Engineer: The target is a Nudix hydrolase domain-containing protein from Cytophagales, possibly just one domain of it, and our design is a 72-residue helical minibinder.

Target: MPSSNASVSDPLLQAYAGIARVRVCGLLVQDGTLLLTAHRGLLPRQLSFWSPPGGGWQFGETLQQCLAREFEEETGLAVTVGRFLHLHEFKGPGLQALELFFEVQPTQAGSTPRLGHDPEHGPEAQLLTELAFLTPRQLGQLLPTQVHPVLRDIISTDDVFIPQVRFQ

Starting binder: SEEIDEEIANEAYEFLEQMEENPFGFIILLDFKEEGKKAIKGMIEKVKKYMGNKELAEEVISELEELLEALN

Backbone model:
Amino acid sequence: MPSSNASVSDPLLQAYAGIARVRVCGLLVQDGTLLLTAHRGLLPRQLSFWSPPGGGWQFGETLQQCLAREFEEETGLAVTVGRFLHLHEFKGPGLQALELFFEVQPTQAGSTPRLGHDPEHGPEAQLLTELAFLTPRQLGQLLPTQVHPVLRDIISTDDVFIPQVRFQ
Amino acid sequence: SEEIDEEIANEAYEFLEQMEENPFGFIILLDFKEEGKKAIKGMIEKVKKYMGNKELAEEVISELEELLEALN
């Protein structure tokens, strides 16, 4: 709990940043690999990093609709949303979110994923830079700052199906 | 006071570390940019209003502005 000093309870900060958000992500396992996206680092010293496809839950859609929409936008794949797997809590100064992870499968077998793009930005401004199926061995060769916590320390793709709750 | 200045500076540096070096914090920042920008701007306002040590305040603000500019 923050100190009782006025600085940690500043109403101005609460008014602008006190809204919690929900993010939804899909875990697609195929042949011992996971379909993941890489995000470009924002600053020159930041490495790119890998995470499951997903995005922010918008008013007016269900969680399944959100995940299907975001997954298709990022990977080009239409997916069905399966079982719930993980809940991760994020809490930072002024930003809070829950991240929910579901198993997903392509609706059409043999579909080939392709990296999505934001039509408002050119190639150099795109946040997503790569889309790939990665093995747990390939993930283990990356720095911890390059891998979403849900993927850290997995030895097999079966490990992502062991439900976990990660509190902040 | 010195204690208040240290508290504000530590809060800002913890935020910067979470958003810049932690993929989870970074993705939250990218997916919710408007909230992220508001949080950064709020911290800048808090530093300007409450920190007594102006040299430290300028240093903290410079770091926060670097991240804010990277989101544009």
């Amino acid at each position: 709990m923050p100190s009782s000093n006025a600085s940690v309870s500043d109403p101005l900060l609460q008014a602008y940043a006190g809204i919690a958000r929900v993010r939804v992500c899909g875990l697609l396992v195929q042949d011992g690999t996971l379909l993941l996206t890489a995000h470009r680092g924002l600053l020159p010293r930041q490495l790119s990093f890998w995470s499951p496809p997903g995005g922010g839950w918008q008013f007016g859609e269900t969680l399944q609709q959100c995940l299907a929409r975001e997954f298709e936008e990022e990977t080009g794949l239409a997916v069905t949303v399966g079982r719930f797997l993980h809940l991760h809590e994020f809490k930072g100064p002024g930003l809070q979110a829950l991240e929910l992870f579901f198993e997903v499968q392509p609706t059409q077998a043999g579909s080939t994923p392709r990296l999505g793009h934001d039509p408002e930005h050119g190639p150099e401004a795109q946040l997503l830079t790569e889309l790939a199926f990665l093995t747990p061995r390939q993930l283990g060769q990356l720095l911890p700052t390059q891998v979403h916590p849900v993927l850290r320390d997995i030895i097999s793709t079966d490990d992502v199906f062991i439900p976990q709750v990660r509190f902040q | 006071s010195e204690e208040i200045d240290e508290e504000i500076a530590n809060e800002a540096y913890e935020f910067l570390e979470q958003m810049e070096e932690n993929p989870f914090g970074f993705i939250i920042l990218l997916d919710f940019k408007e909230e992220g920008k508001k949080a950064i701007k709020g911290m800048i306002e808090k530093v300007k209003k409450y920190m007594g040590n102006k040299e430290l305040a300028e240093e903290v603000i410079s770091e926060l502005e670097e991240l804010l500019e990277a989101l544009n």

What is the site like?

Analyst: It spans strands, loops and short helical stretches, mixing nonpolar side chains such as F49, F90 and L95 with the charged R21, R23 and R45. All structures and outcomes here are computed predictions, plausible but unverified by measurement.

Engineer: Take F24W, I27L and L29Q together. In the binder's second helix, F24 meets target H148 and P149, I27 meets R23 and F49, and L29 meets L95. Do they sacrifice predicted binding strength?

Analyst: Yes, and no reliable pose emerges. Extra bulk at 24 or polarity at 29 could disrupt packing, but the three effects can't be separated.

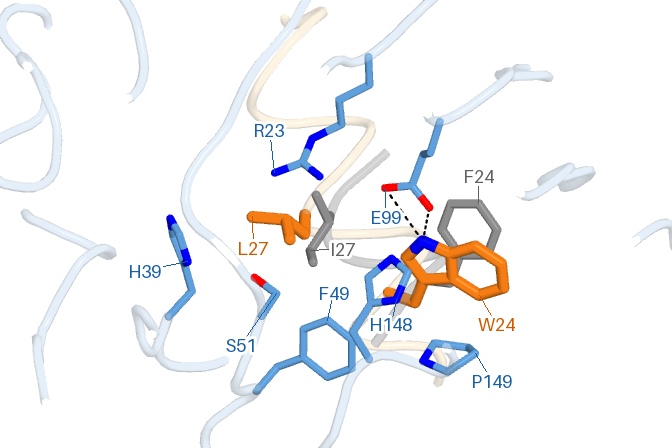
F24W and I27L near target R23, F49, H148 and P149, with old side chains gray, new ones orange and target residues blue. Only one of the repeated predictions is pictured each time, with dashes for its possible hydrogen bonds; the text follows the consensus of the predictions, so the two can differ.

Engineer: Binder E35, in the third helix, forms a salt bridge with target R21. What's E35P likely to do to binding?

Analyst: Likely diminish it, with the binder's placement left uncertain. Proline removes the charge and restricts the backbone, and either could be responsible.

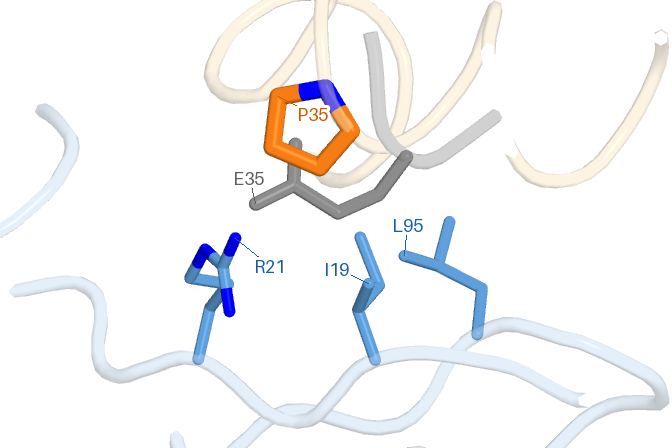
E35P beside target I19, R21 and L95.

Engineer: Binder E7, in the first helix, grazes target S3. Is E7T likely to strengthen binding?

Analyst: No, probably neutral, so we keep the starting design. Threonine makes no lasting contact, while binder K33 gains a hydrogen bond to target H121. The glutamate apparently contributes little here.

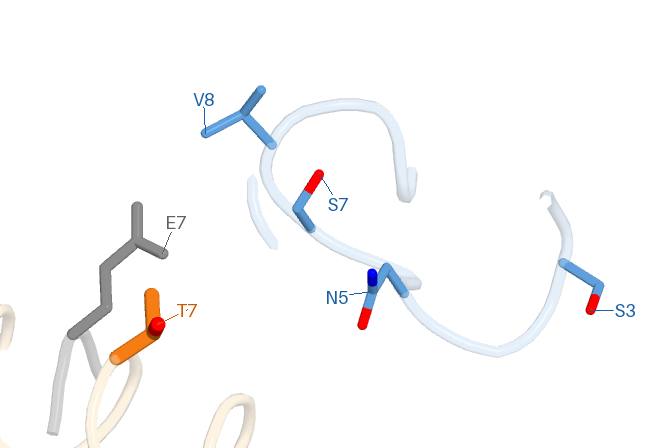
E7T near target S3, N5, S7 and V8.

Engineer: Binder L29 rests against target L95. Is the predicted effect of L29A on affinity positive, negative or null?

Analyst: Negative, and there is no dependable pose. Both variants that replace this leucine fare worse, suggesting that its nonpolar bulk supports the contact or the binder's own fold.

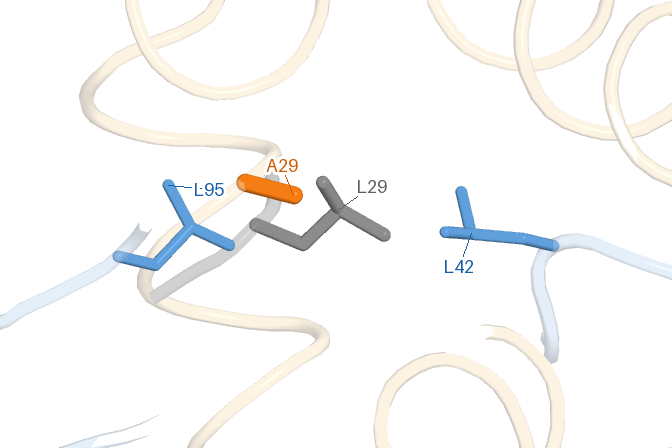
L29A with target L42 and L95.

Engineer: Next are N22Y, G36R and K38R. The binder's loop residue N22 and third-helix G36 have no regular partners, and K38 lies against target Y16. Should this variant bind worse than the working design?

Analyst: Yes, worse is the prediction, with no convincing arrangement of the complex. Large side chains replacing small ones might cause crowding, but no single substitution can be blamed.

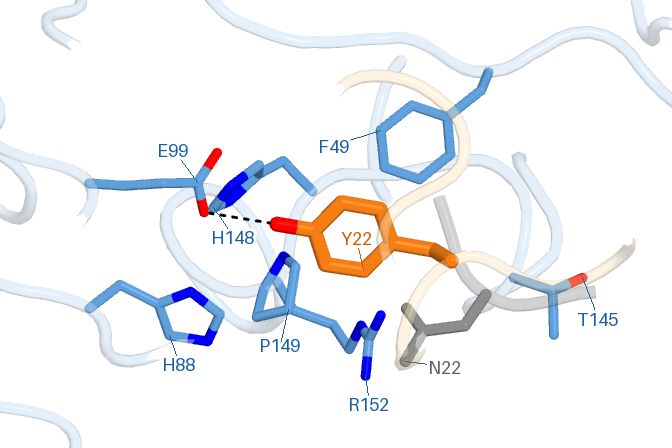
N22Y near target F49, H88, H148 and P149.

Engineer: Binder P23, at the start of the second helix, touches target F49 and T145. Binder F26 and fourth-helix A70 both touch target L42. Do P23L, F26M and A70V sacrifice strength?

Analyst: Yes, strength is predicted to fall, and the binder finds no trustworthy position. All three remain nonpolar, so shape or backbone rigidity probably matters somewhere among them.

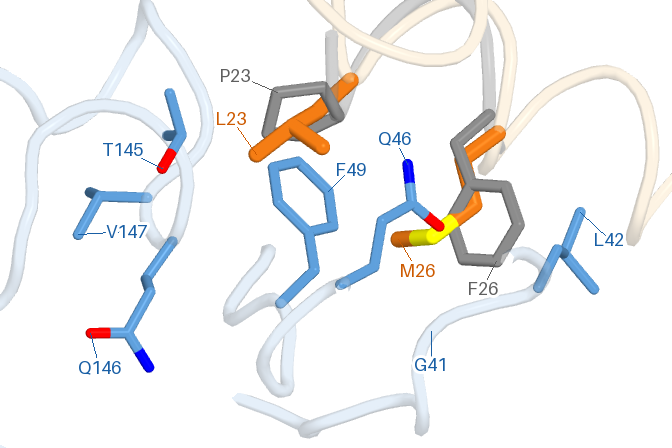
P23L and F26M near target L42, F49 and T145.

Engineer: What's I27L alone likely to do to binding? The isoleucine sits against target R23 and F49.

Analyst: Likely enhance it, and this becomes the working design. Leucine keeps both partners and reaches target H39, which binder L30 gives up. Binder P23 also gains target H148, and I28 gains R23. Branching farther from the backbone probably suits both the helix and this pocket. That points to F24W or L29Q as the problem in the earlier combination.

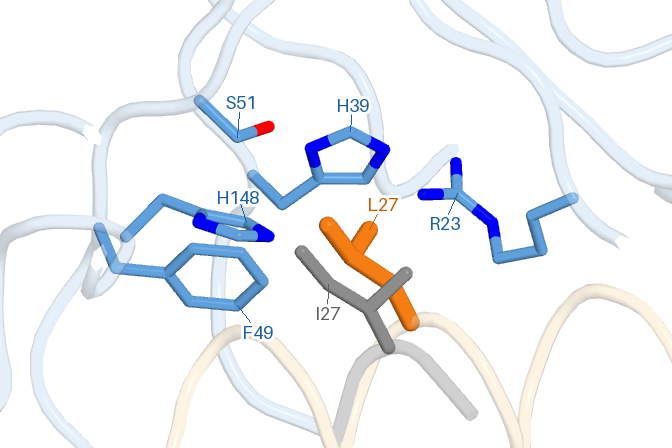
I27L among target R23, H39, F49 and S51.

Engineer: Binder P23 now contacts target F49, T145, V147 and H148. Is P23G likely to strengthen binding?

Analyst: No, it probably weakens it. Glycine only brushes F49. The proline ring seems to supply both a compact packing surface and a firm start to the helix.

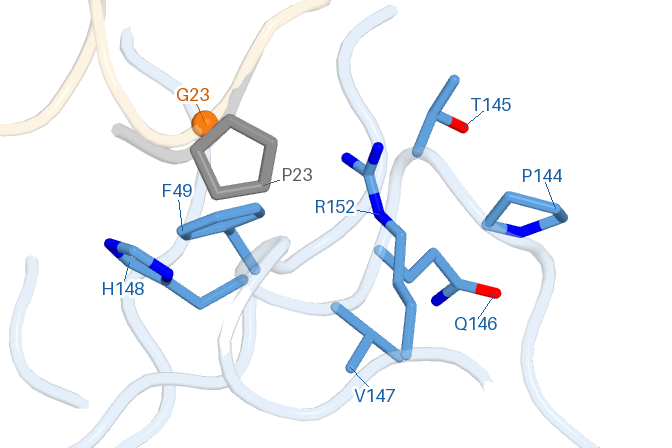
P23G beside target F49, T145, V147 and H148.

Engineer: Consider E35Q, M43L and Y50L in the third helix. Binder E35 pairs with target R21, M43 touches Y16 and P93, and Y50 touches L12. Is the expected effect on affinity positive, negative or null?

Analyst: Negative. Q35 trades the salt bridge for a hydrogen bond to the backbone of target I19 and contact with L95. Neither new leucine holds on to the target. Losing the charge pair would fit the E35P result, though it isn't isolated here.

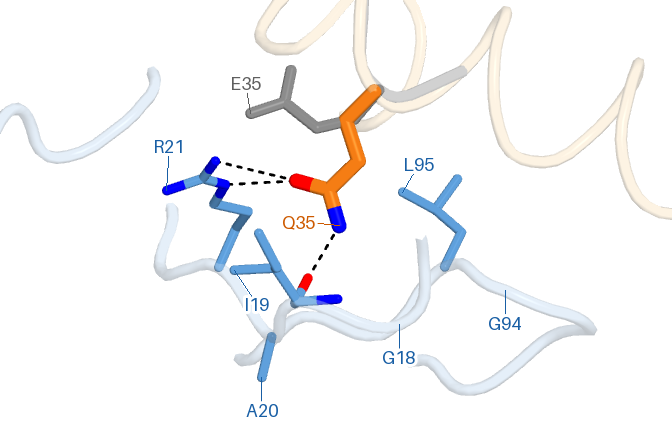
E35Q near target I19, R21 and L95.

Engineer: Binder F15, in the first helix, lies on target P93 and L95. Should F15Y bind worse than the working design?

Analyst: Yes, it is expected to. Tyrosine keeps P93 and picks up G92 but loses L95, while binder P23 slips off target V147 and H148. The added hydroxyl may shift the ring away from its nonpolar seat.

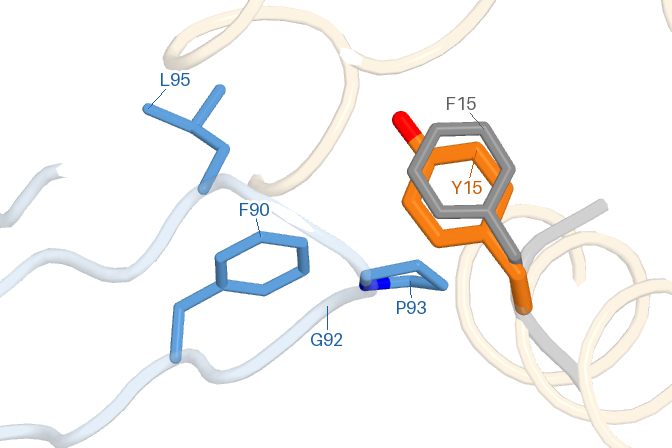
F15Y against target G92, P93 and L95.

Engineer: Binder L30 contacts target L42 and L127, binder K46 contacts L13, and Y50 contacts L12. Do L30A, K46L and Y50E sacrifice strength?

Analyst: Yes, the predicted loss is large, and the pose shifts. A30 scarcely reaches L127, binder L46 meets target V8, and E50 has no stable partner. Binder E11 also loses target P93. Removing nonpolar surface at both 30 and 50 is a plausible cause, though their shares are unknown.

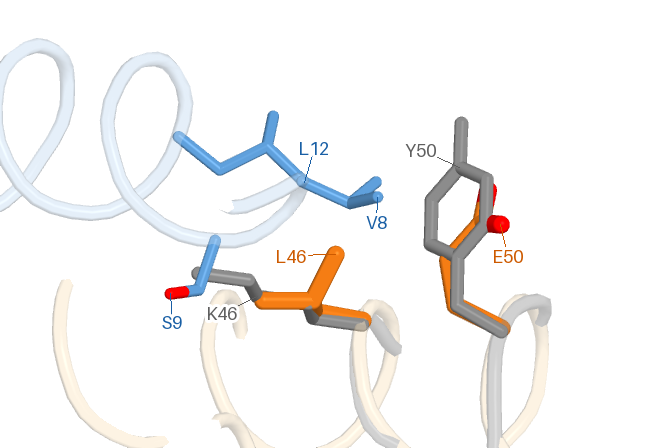
K46L and Y50E near target V8, S9 and L12, with the old binder laid onto the new pose.

Engineer: Binder K38 now only skims target Y16. What's K38L likely to do to binding?

Analyst: Likely nothing, so the lysine stays. Leucine does settle against Y16, but an added nonpolar contact need not bring a net gain.

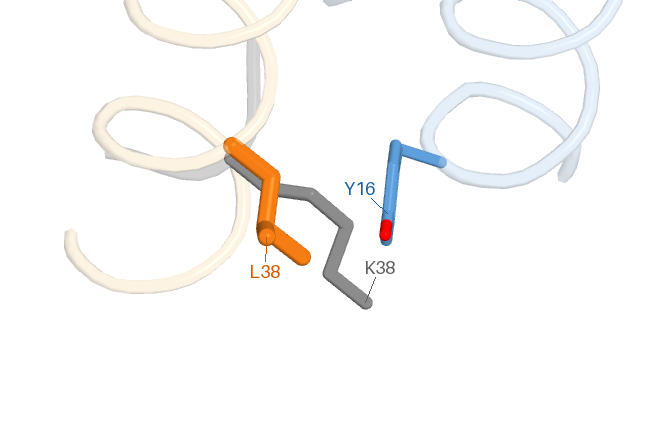
K38L beside target Y16.

Engineer: Is Y50W likely to strengthen binding? The binder's tyrosine rests on target L12.

Analyst: No, it probably weakens it. Tryptophan keeps no consistent contact, and binder P23 again loses target V147 and H148. Leucine and glutamate also lost contact here, so tyrosine's particular shape may matter more than size or hydrophobicity.

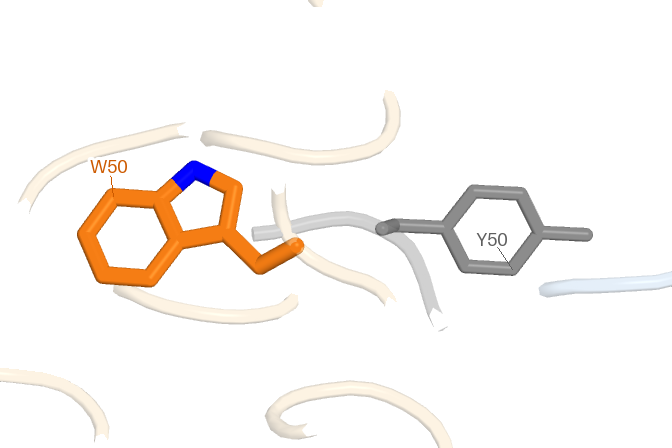
Y50W, with the old binder laid onto the new pose and no target residue close enough to draw.

Engineer: Binder M19, late in the first helix, touches target F90 and L95. Is the predicted effect of M19V on affinity positive, negative or null?

Analyst: Positive, so it joins I27L in the working design. Valine only grazes target Q46 and L95, and binder F32 loses target V22. The contacts don't explain the gain.

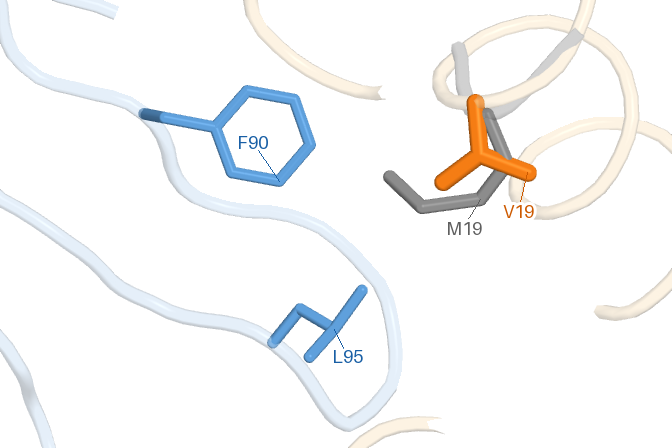
M19V near target F90 and L95.

Engineer: Its neighbor in the binder, Q18, leans on target F90. Should Q18M bind worse than the working design?

Analyst: Yes, it is predicted to bind worse. Methionine still meets F90, and binder K49 gains target L12, so no lost contact accounts for it. Glutamine's polar tip may better suit the exposed backbone of the nearby target loop.

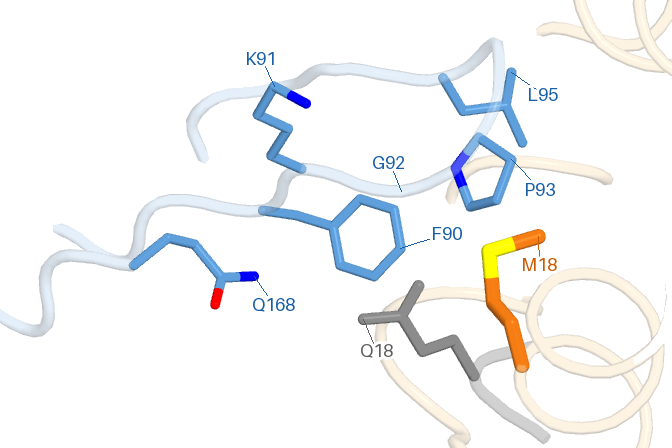
Q18M near target F90, G92, P93 and L95.

Engineer: Binder E11 hydrogen-bonds to target Y16 and lies against P93. Does E11D sacrifice strength?

Analyst: Yes, in the prediction it does. Aspartate loses the hydrogen bond and hardly reaches P93, although binder M43 gains that proline. The charge is unchanged, so the shorter reach is the likely cause.

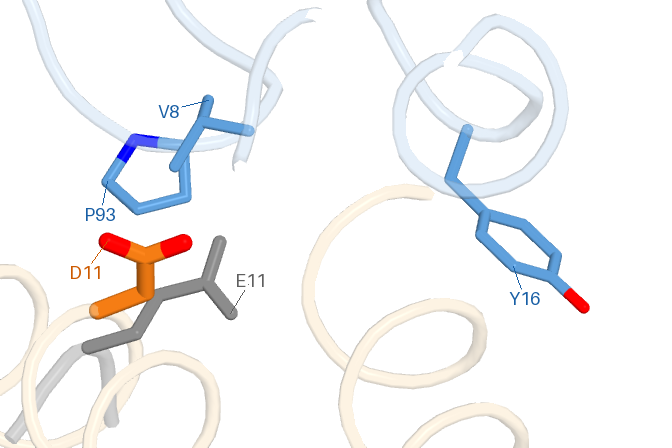
E11D near target V8, Y16 and P93.

Engineer: Now F24V, M43L and K46L. Binder F24 contacts target H88, E89, F90, E99, H148 and P149. Binder M43 lightly touches target Y16, and K46 lightly touches L12 and Y16. What are they likely to do to binding?

Analyst: Likely enhance it, and all three are carried forward. V24 retains F90, E99, H148 and P149. Binder L43 sits on target Y16, and L46 on P11 and L12. Binder Q18 gains a hydrogen bond to the backbone of target P93. A smaller residue at 24 and firmer nonpolar packing may seat the binder better, but none earns the credit alone. Both leucines appeared in weaker combinations, and binder P23 loses target V147 and H148 here too, so those contacts seem dispensable.

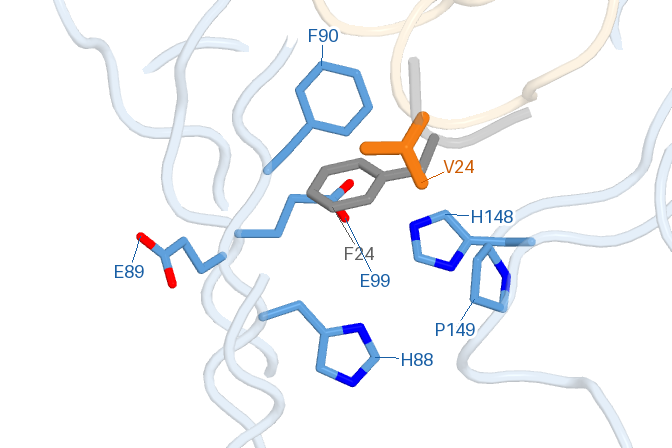
F24V among target F90, E99, H148 and P149.

Engineer: Binder F26 nestles against target G41, L42 and F49. Is F26W likely to strengthen binding?

Analyst: No, it probably weakens it, so phenylalanine stays. Tryptophan keeps those partners and adds target H39 and R40. Wider contact evidently isn't enough, and the larger ring may crowd this loop.

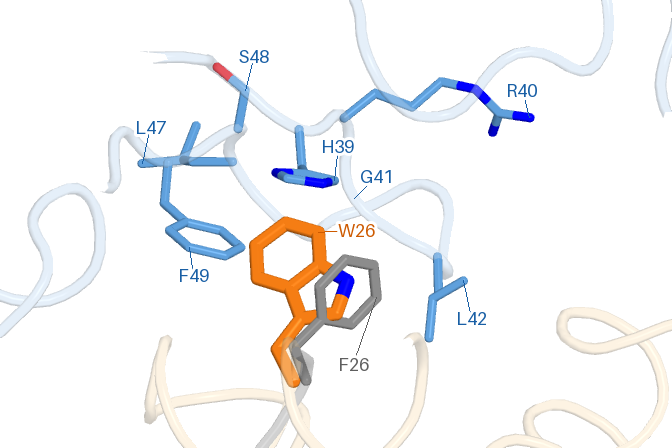
F26W beside target H39, R40, G41, L42 and F49.

Engineer: Which design comes out best overall?

Analyst: The one carrying M19V, F24V, I27L, M43L and K46L. It is predicted to bind far better than the start, with a confidently modelled interface.

Final binder: SEEIDEEIANEAYEFLEQVEENPVGFLILLDFKEEGKKAIKGLIELVKKYMGNKELAEEVISELEELLEALN

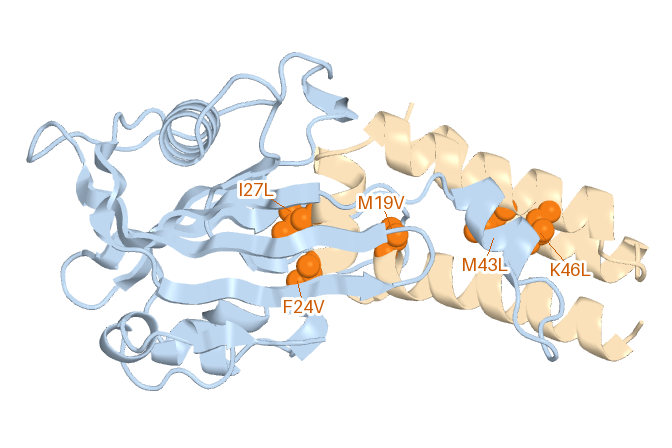
The whole final complex, with the target pale blue, the binder pale orange and the side chains that differ from the start as orange spheres.

Engineer: So what does this target want from a binder?

Analyst: The predictions favor a closely fitted, nonpolar second helix. That means binder P23, F26 and L27 around target F49, with V24 and I28 toward F90, L30 against L42 and L127, and leucine retained at 29. On the first helix, they favor phenylalanine at 15 against target P93 and L95, and valine at 19. On the third, leucines at 43 and 46, supported only in combination with V24, join Y50 along the target's P11, L12 and Y16.

Polar side chains need the right reach and charge: binder E11 for target Y16, Q18 for the P93 backbone, and E35 for R21. Binder D31 pairs with target R23, and E20 and E66 with R45, though no variant tests these. Positions 7 and 38 look tolerant. The predictions argue against enlarging the rings at 15, 26 or 50, shortening 11, stripping the side chains at 23 or 29, or putting methionine at 18 or proline at 35. Throughout, they favor fit over simply adding contacts.